Student: A phenylalanine sits on one strand of this site on LptA, the lipopolysaccharide transport protein from a Campylobacterota bacterium. How does a helical minibinder fit around it?

Target: MQLLLLLILPFGLCAEKVEVTSKNFYAKDSENQAHFIDDVLVKQGKSWIHSDRLIVYFDENNETIQYDAIGNATFEIFKEQSHYKGKAQKVTHFPRTAEYLFAGDAVINDVTKDRQVKGNTIVIESVTGNAIVKGTSKKPIKFIFDTEKKK

Starting binder: SLKEEKKRLMEEILEIFRKMQNLDEKIAALEEKLESSESESPEEKAAIEKEISDLMSEYMELREEAEELFEELKEVSEEEENSENALFEEEDQ

Predicted structure:
């Protein structure tokens, strides 16, 4: 009993449990993957991601190492002192580092700092919330800033 | 400088994800080939399955590299904040 709770404590320190709902599911054991198909909702605490498909990647110990939310992804993510809302064609999450990558017509609203970032691929630095953004030749990146400081 | 190091790390992360996306596309094409072909021999199917496995291994190596870069990015960002705080405290003295 206590040994199982000790194994859960590191997981509980990292986050609340993850809940997934979808219309269809299949396991891809040869690649250590679970696939959730159609109307997929991932919830963890107050954070959520909705998409057409989710791929969950596992290591050899059945620990989750990556989530890919694919197709018309929309999200609201609470991360430390930050609050993001947005959309992308793909959201990738690394649970060990608690990092997110956004790809494909990405639009992210930083609700805390009242600013918006648009691009094809967005990486957000977790400590400061600063972003590196890539656009395409047809869809240049956009930054929309609030010129007033939040504090 | 620490700011230059952060930029370098984020650019490396973006490049790794570009490579991972390319591998995803190759794997998807091979999986479609397996599903659509009923005329391929068992040997040909086994060769395609091995190629998928090799590409997935490469994908997982890149994924680990991206995670390591995210860890390094966090450390550099925290070090930058501590350095600024230290300078402020020295000026107060």
């Amino acid at each position: 009993m206590q040994l199982l709770l000790l194994l859960i404590l590191p997981f509980g320190l990292c986050a609340e449990k993850v809940e997934v709902t979808s219309k269809n599911f299949y396991a891809k054991d040869s690649e250590n993957q679970a696939h959730f198909i159609d109307d997929v909702l991932v919830k963890q605490g107050k954070s959520w991601i909705h998409s057409d498909r989710l791929i969950v990647y596992f290591d050899e110990n059945n620990e989750t190492i990556q989530y890919d939310a694919i197709g018309n992804a929309t999200f609201e993510i609470f991360k430390e002192q930050s609050h993001y809302k947005g959309k992308a064609q793909k959201v990738t999450h690394f649970p060990r580092t608690a990092e997110y990558l956004f790809a494909g017509d990405a639009v992210i609203n930083d609700v805390t700092k009242d600013r918006q970032v648009k691009g094809n691929t967005i990486v957000i630095e977790s400590v400061t919330g600063n972003a590196i953004v890539k656009g395409t030749s047809k869809k240049p990146i956009k930054f929309i800033f609030d010129t007033e400081k939040k504090k | 400088s620490l700011k230059e190091e952060k930029k370098r790390l984020m650019e490396e992360i973006l490049e790794i994800f570009r490579k991972m996306q390319n591998l995803d596309e190759k794997i998807a094409a091979l999986e479609e080939k397996l599903e659509s072909s009923e005329s391929e021999s068992p040997e040909e199917k086994a060769a395609i399955e091995k190629e998928i496995s090799d590409l997935m291994s490469e994908y997982m190596e890149l994924r680990e590299e991206a995670e390591e870069l995210f860890e390094e990015l966090k450390e550099v960002s925290e070090e930058e904040e501590n350095s600024e705080n230290a300078l402020f405290e020295e000026e107060d003295q």

Tutor: That is the target's F94, met by the binder's second helix, while the first helix lies across the target's V123 and I132. Every structure and outcome here is calculated, not measured.

Student: What do K3Q, F17Y and R63Q do together?

Tutor: Binder K3 has no steady contact, and F17 rests on target L101. R63 hydrogen-bonds to the backbone of target I65 and packs against I65, Q66 and F94. Predicted affinity is far lower, with no reliable pose. Glutamine may be too short to replace R63, but this trial cannot separate the edits.

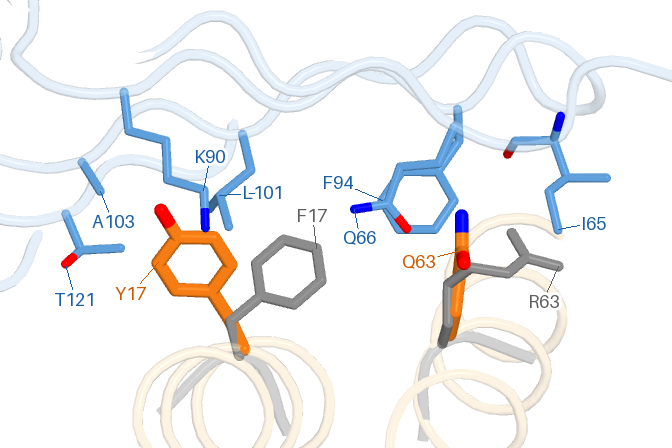
F17Y and R63Q near target I65, F94 and L101, with old side chains gray, new ones orange and target residues blue. Dashes in these pictures mark polar contacts in a single prediction; the text follows the consensus of the predictions, so the two can differ.

Student: And Q21E?

Tutor: Binder Q21 has no lasting partner. The variant underperforms in silico. Glutamate only grazes target K90 and A103, while binder M10 loses its packing on target E125 and A131. The local contacts don't explain that distant loss.

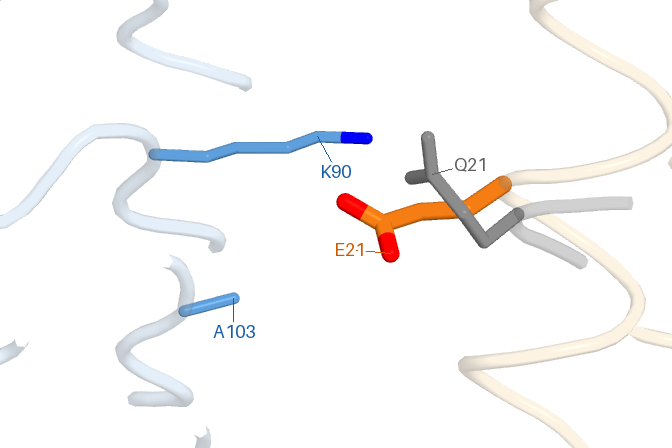
Q21E beside target K90 and A103.

Student: What about L73A?

Tutor: Binder L73 leans on target E125. The predicted effect is negative. Alanine hardly reaches E125, and binder M10 loses target A131, so leucine's bulk probably supports this part of the interface.

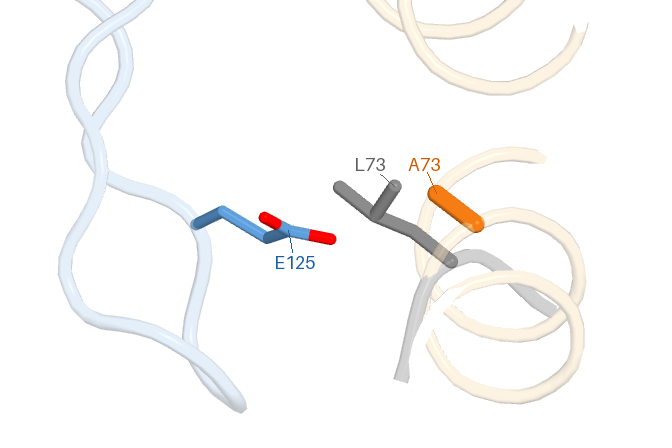
L73A beside target E125.

Student: How does E67K fare?

Tutor: Binder E67 packs against target F94 and R96 and forms a salt bridge with R96. Predicted affinity is much lower, and no dependable pose emerges. Lysine likely turns attraction to the arginine into repulsion.

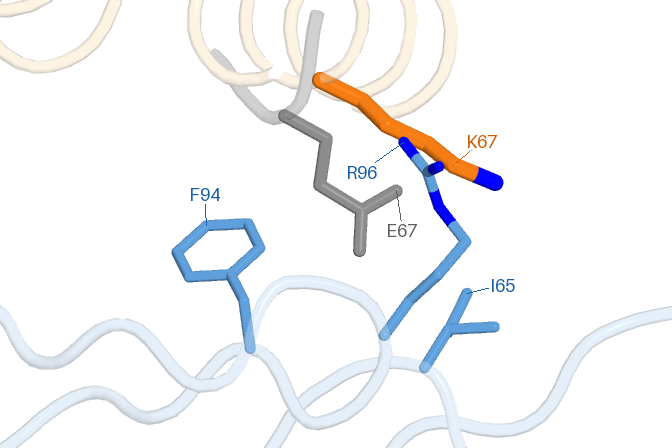
E67K near target F94 and R96.

Student: What happens with L14W, E31Q and M56K?

Tutor: Binder L14 nestles among target T121, V123, I132 and K134. The binder's E31 pairs with target K28 but lies near the target's own E31, which binder M56 touches. The combination underperforms badly in silico, and its placement is uncertain. Tryptophan may crowd the leucine's niche, though the lost salt bridge or the added lysine could also matter.

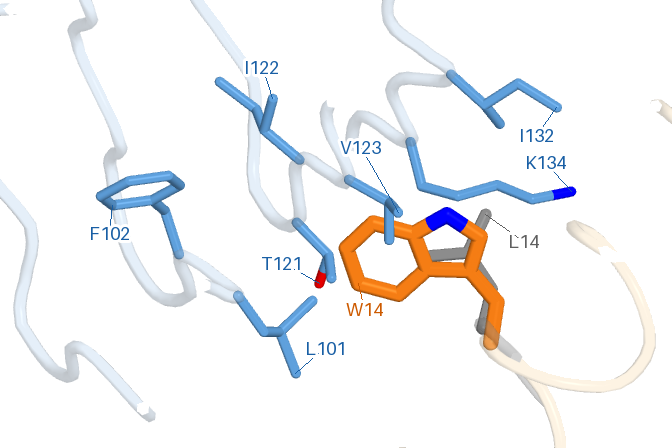
L14W near target T121, V123, I132 and K134.

Student: And Y59W, M60K and F70N?

Tutor: Binder Y59 packs on target Y57 and hydrogen-bonds to Q66, M60 brushes target Y57 and I65, and F70 covers target F94, T97, E99 and V123. The predicted effect is strongly negative, with no trustworthy pose. Losing both a hydroxyl and F70's broad nonpolar face could be costly, but no edit is isolated.

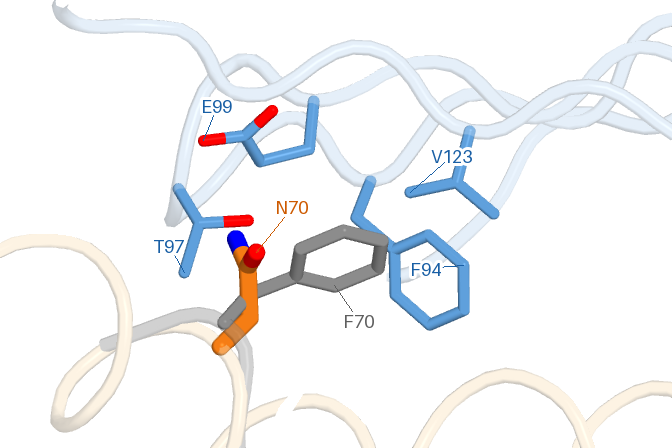
F70N near target F94, T97, E99 and V123.

Student: What about Q21I, R63A and E71Y?

Tutor: Binder Q21 has no steady partner, R63 grips the target around I65, and E71 rests on target T97. Predicted affinity is far lower, and the binder finds no settled position. Alanine cannot make arginine's hydrogen bond, which is one possible cause.

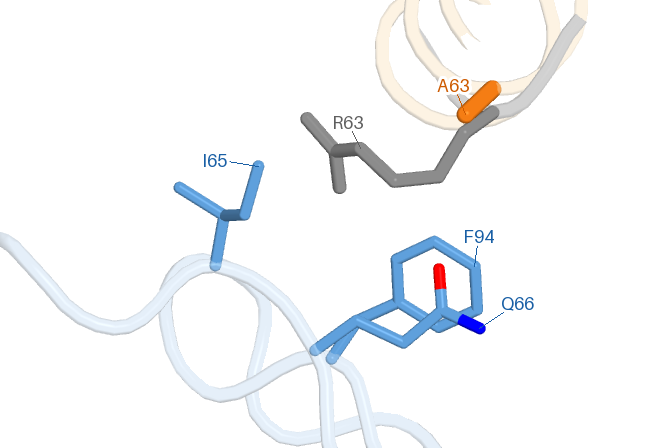
R63A near target I65, Q66 and F94.

Student: How about E67D, S77D and E78H?

Tutor: Binder E67 pairs with target R96. S77 hydrogen-bonds to target E125 and touches V127, which binder E78 skims. In silico, this set underperforms severely and gives no reliable pose. Aspartate at 67 may fall short of R96, while at 77 it may repel E125.

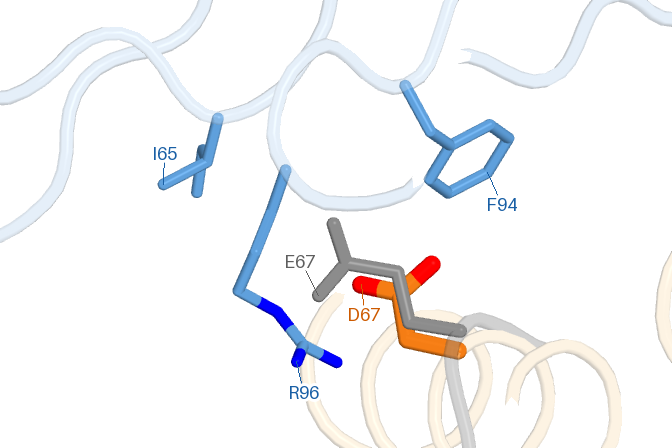
E67D near target F94 and R96.

Student: What does F70L do alone?

Tutor: The binder's ring spans target F94, T97, E99 and V123. Predicted affinity is lower. Leucine keeps F94 and E99 but misses T97 and V123, so it seems too small for the patch. Binder L73 also loses target E125, and binder E80 comes near that like charge.

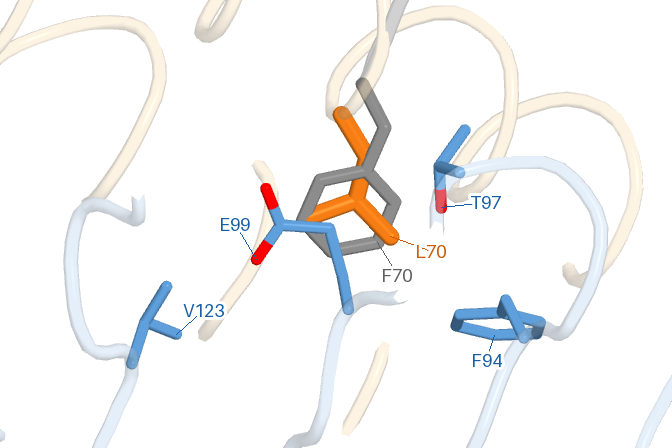
F70L among target F94, T97, E99 and V123.

Student: And E11I, R63Q and E78D?

Tutor: Binder E11 and E78 only brush target I132 and V127, respectively, while R63 bonds to the target's I65 backbone. The predicted effect is heavily negative, leaving the pose unresolved. R63Q is the likeliest cause, since the other edits alter marginal contacts.

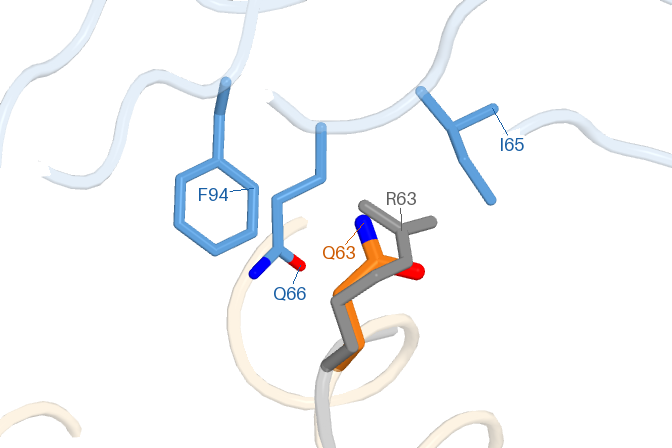
R63Q near target I65, Q66 and F94.

Student: What about E71W?

Tutor: Binder E71 lies against target T97. Predicted affinity is about the same, so the running best stays. Tryptophan touches target R96 as well as T97, but extra contact with this polar loop apparently adds little.

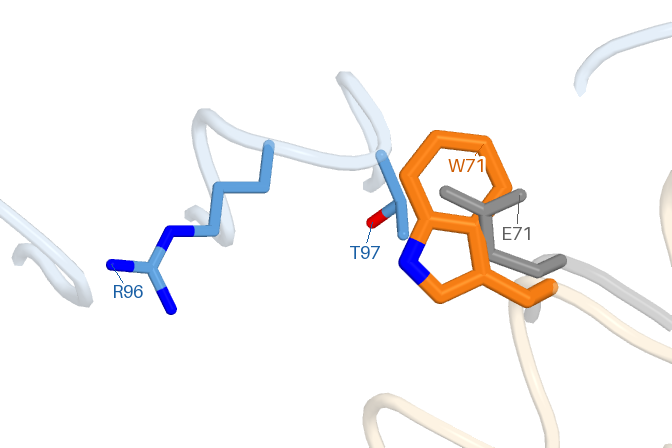
E71W beside target R96 and T97.

Student: How do I13Y, I52Y and R63F fare?

Tutor: Binder I13 packs on target V123, I52 grazes target E31, and R63 lies along target I65, Q66 and F94. The variant underperforms by a wide margin in silico, with no credible pose. Phenylalanine offers bulk without arginine's hydrogen bond, though either tyrosine might also crowd the interface.

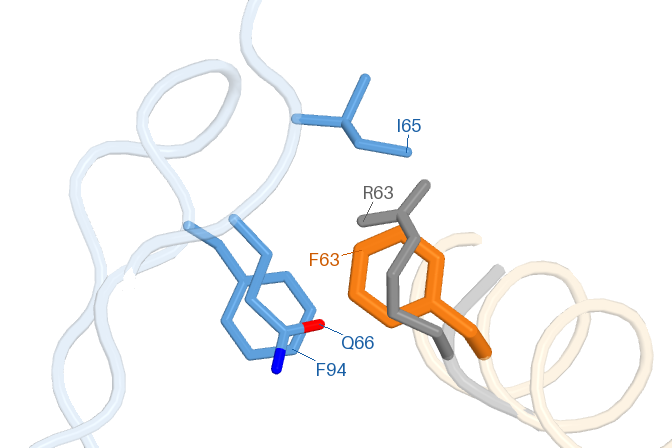
R63F near target I65, Q66 and F94.

Student: And K3Q, R18E and E81K?

Tutor: Binder K3 and R18 have no steady contacts, and E81 just reaches target V127. This variant outperforms the start in silico and becomes the running best, carrying all three edits forward. Binder Q3 remains free, E18 packs and forms a salt bridge with target K134, and K81 packs on target V127. Binder E64 also gains a salt bridge to target R96. Reversing the charge near K134 plausibly helps, but the credit belongs to the set.

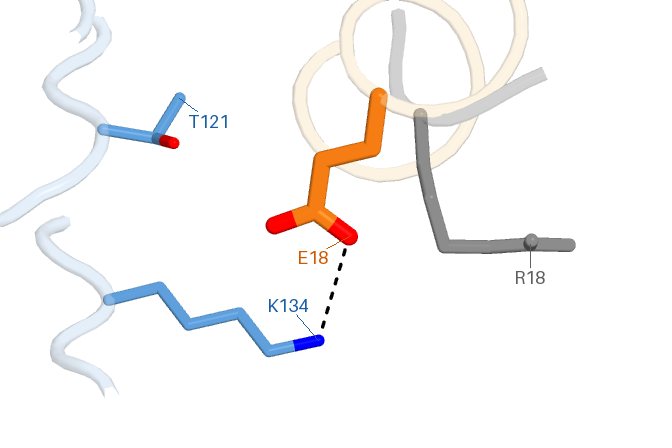
R18E near target T121 and K134.

Student: What does E67K do in this background?

Tutor: Binder E67 still packs on target F94 and pairs with R96. The predicted effect is strongly negative, again without a dependable pose. The same result in both backgrounds suggests that R96 favors an acidic partner.

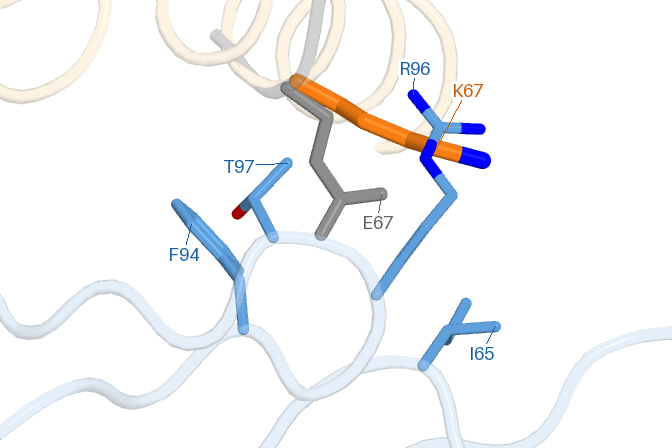
E67K near target F94, R96 and T97.

Student: And F17Y by itself?

Tutor: In the running best, binder F17 packs on target T92, L101, A103 and T121. Predicted affinity is higher, and the edit is kept. Tyrosine preserves that packing and adds a hydrogen bond to T92, probably a good match for a partly polar patch. Binder Y59 and E67 also gain hydrogen bonds to target D68 and T97, respectively. This points further to R63Q as the trouble in the first trial, although the backgrounds differ.

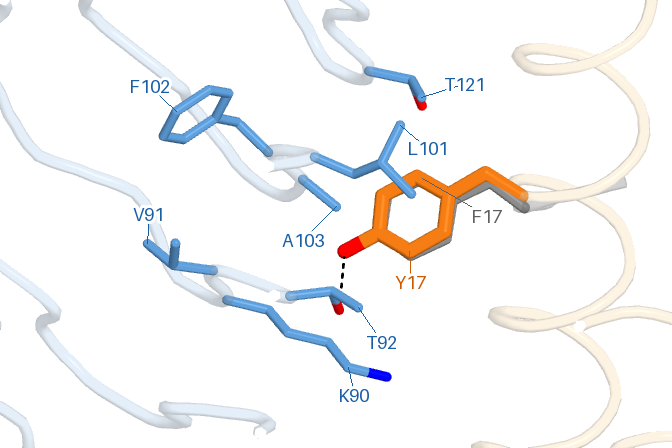
F17Y among target T92, L101, A103 and T121.

Student: Which design is best overall?

Tutor: The one carrying K3Q, F17Y, R18E and E81K. It far outperforms the start in silico, with a confidently modelled interface, although E18 here only packs against target K134.

Final binder: SLQEEKKRLMEEILEIYEKMQNLDEKIAALEEKLESSESESPEEKAAIEKEISDLMSEYMELREEAEELFEELKEVSEEEKNSENALFEEEDQ

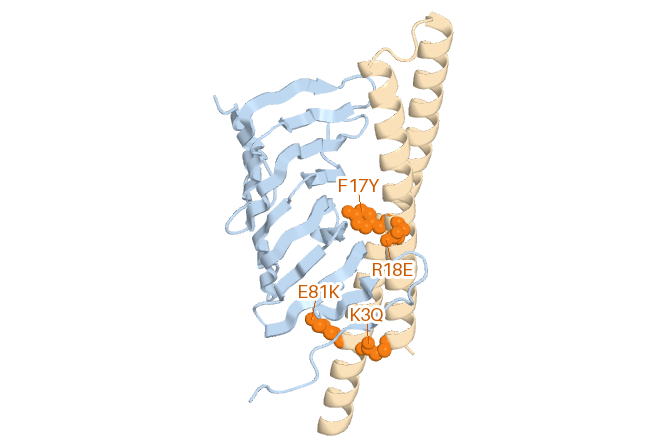
The final complex, with the target pale blue, the binder pale orange and side chains that differ from the start as orange spheres.

Student: So what does this target want?

Tutor: The predictions favor nonpolar binder residues at 10, 13 and 14 over the target's V123 and I132 patch, phenylalanine at 70 across target F94 and V123, and leucine at 73 against target E125. Tyrosine at 17 combines packing with a bond to target T92, and glutamate at 67 complements target R96.

Arginine at 63 for the target's I65 backbone, tyrosine at 59 for Q66 and D68, serine at 77 for E125 and glutamate at 18 near K134 also look useful, though these positions change only in combinations. The predictions argue against lysine at 67, glutamate at 21 and smaller side chains at 70 or 73, and show no gain from tryptophan at 71.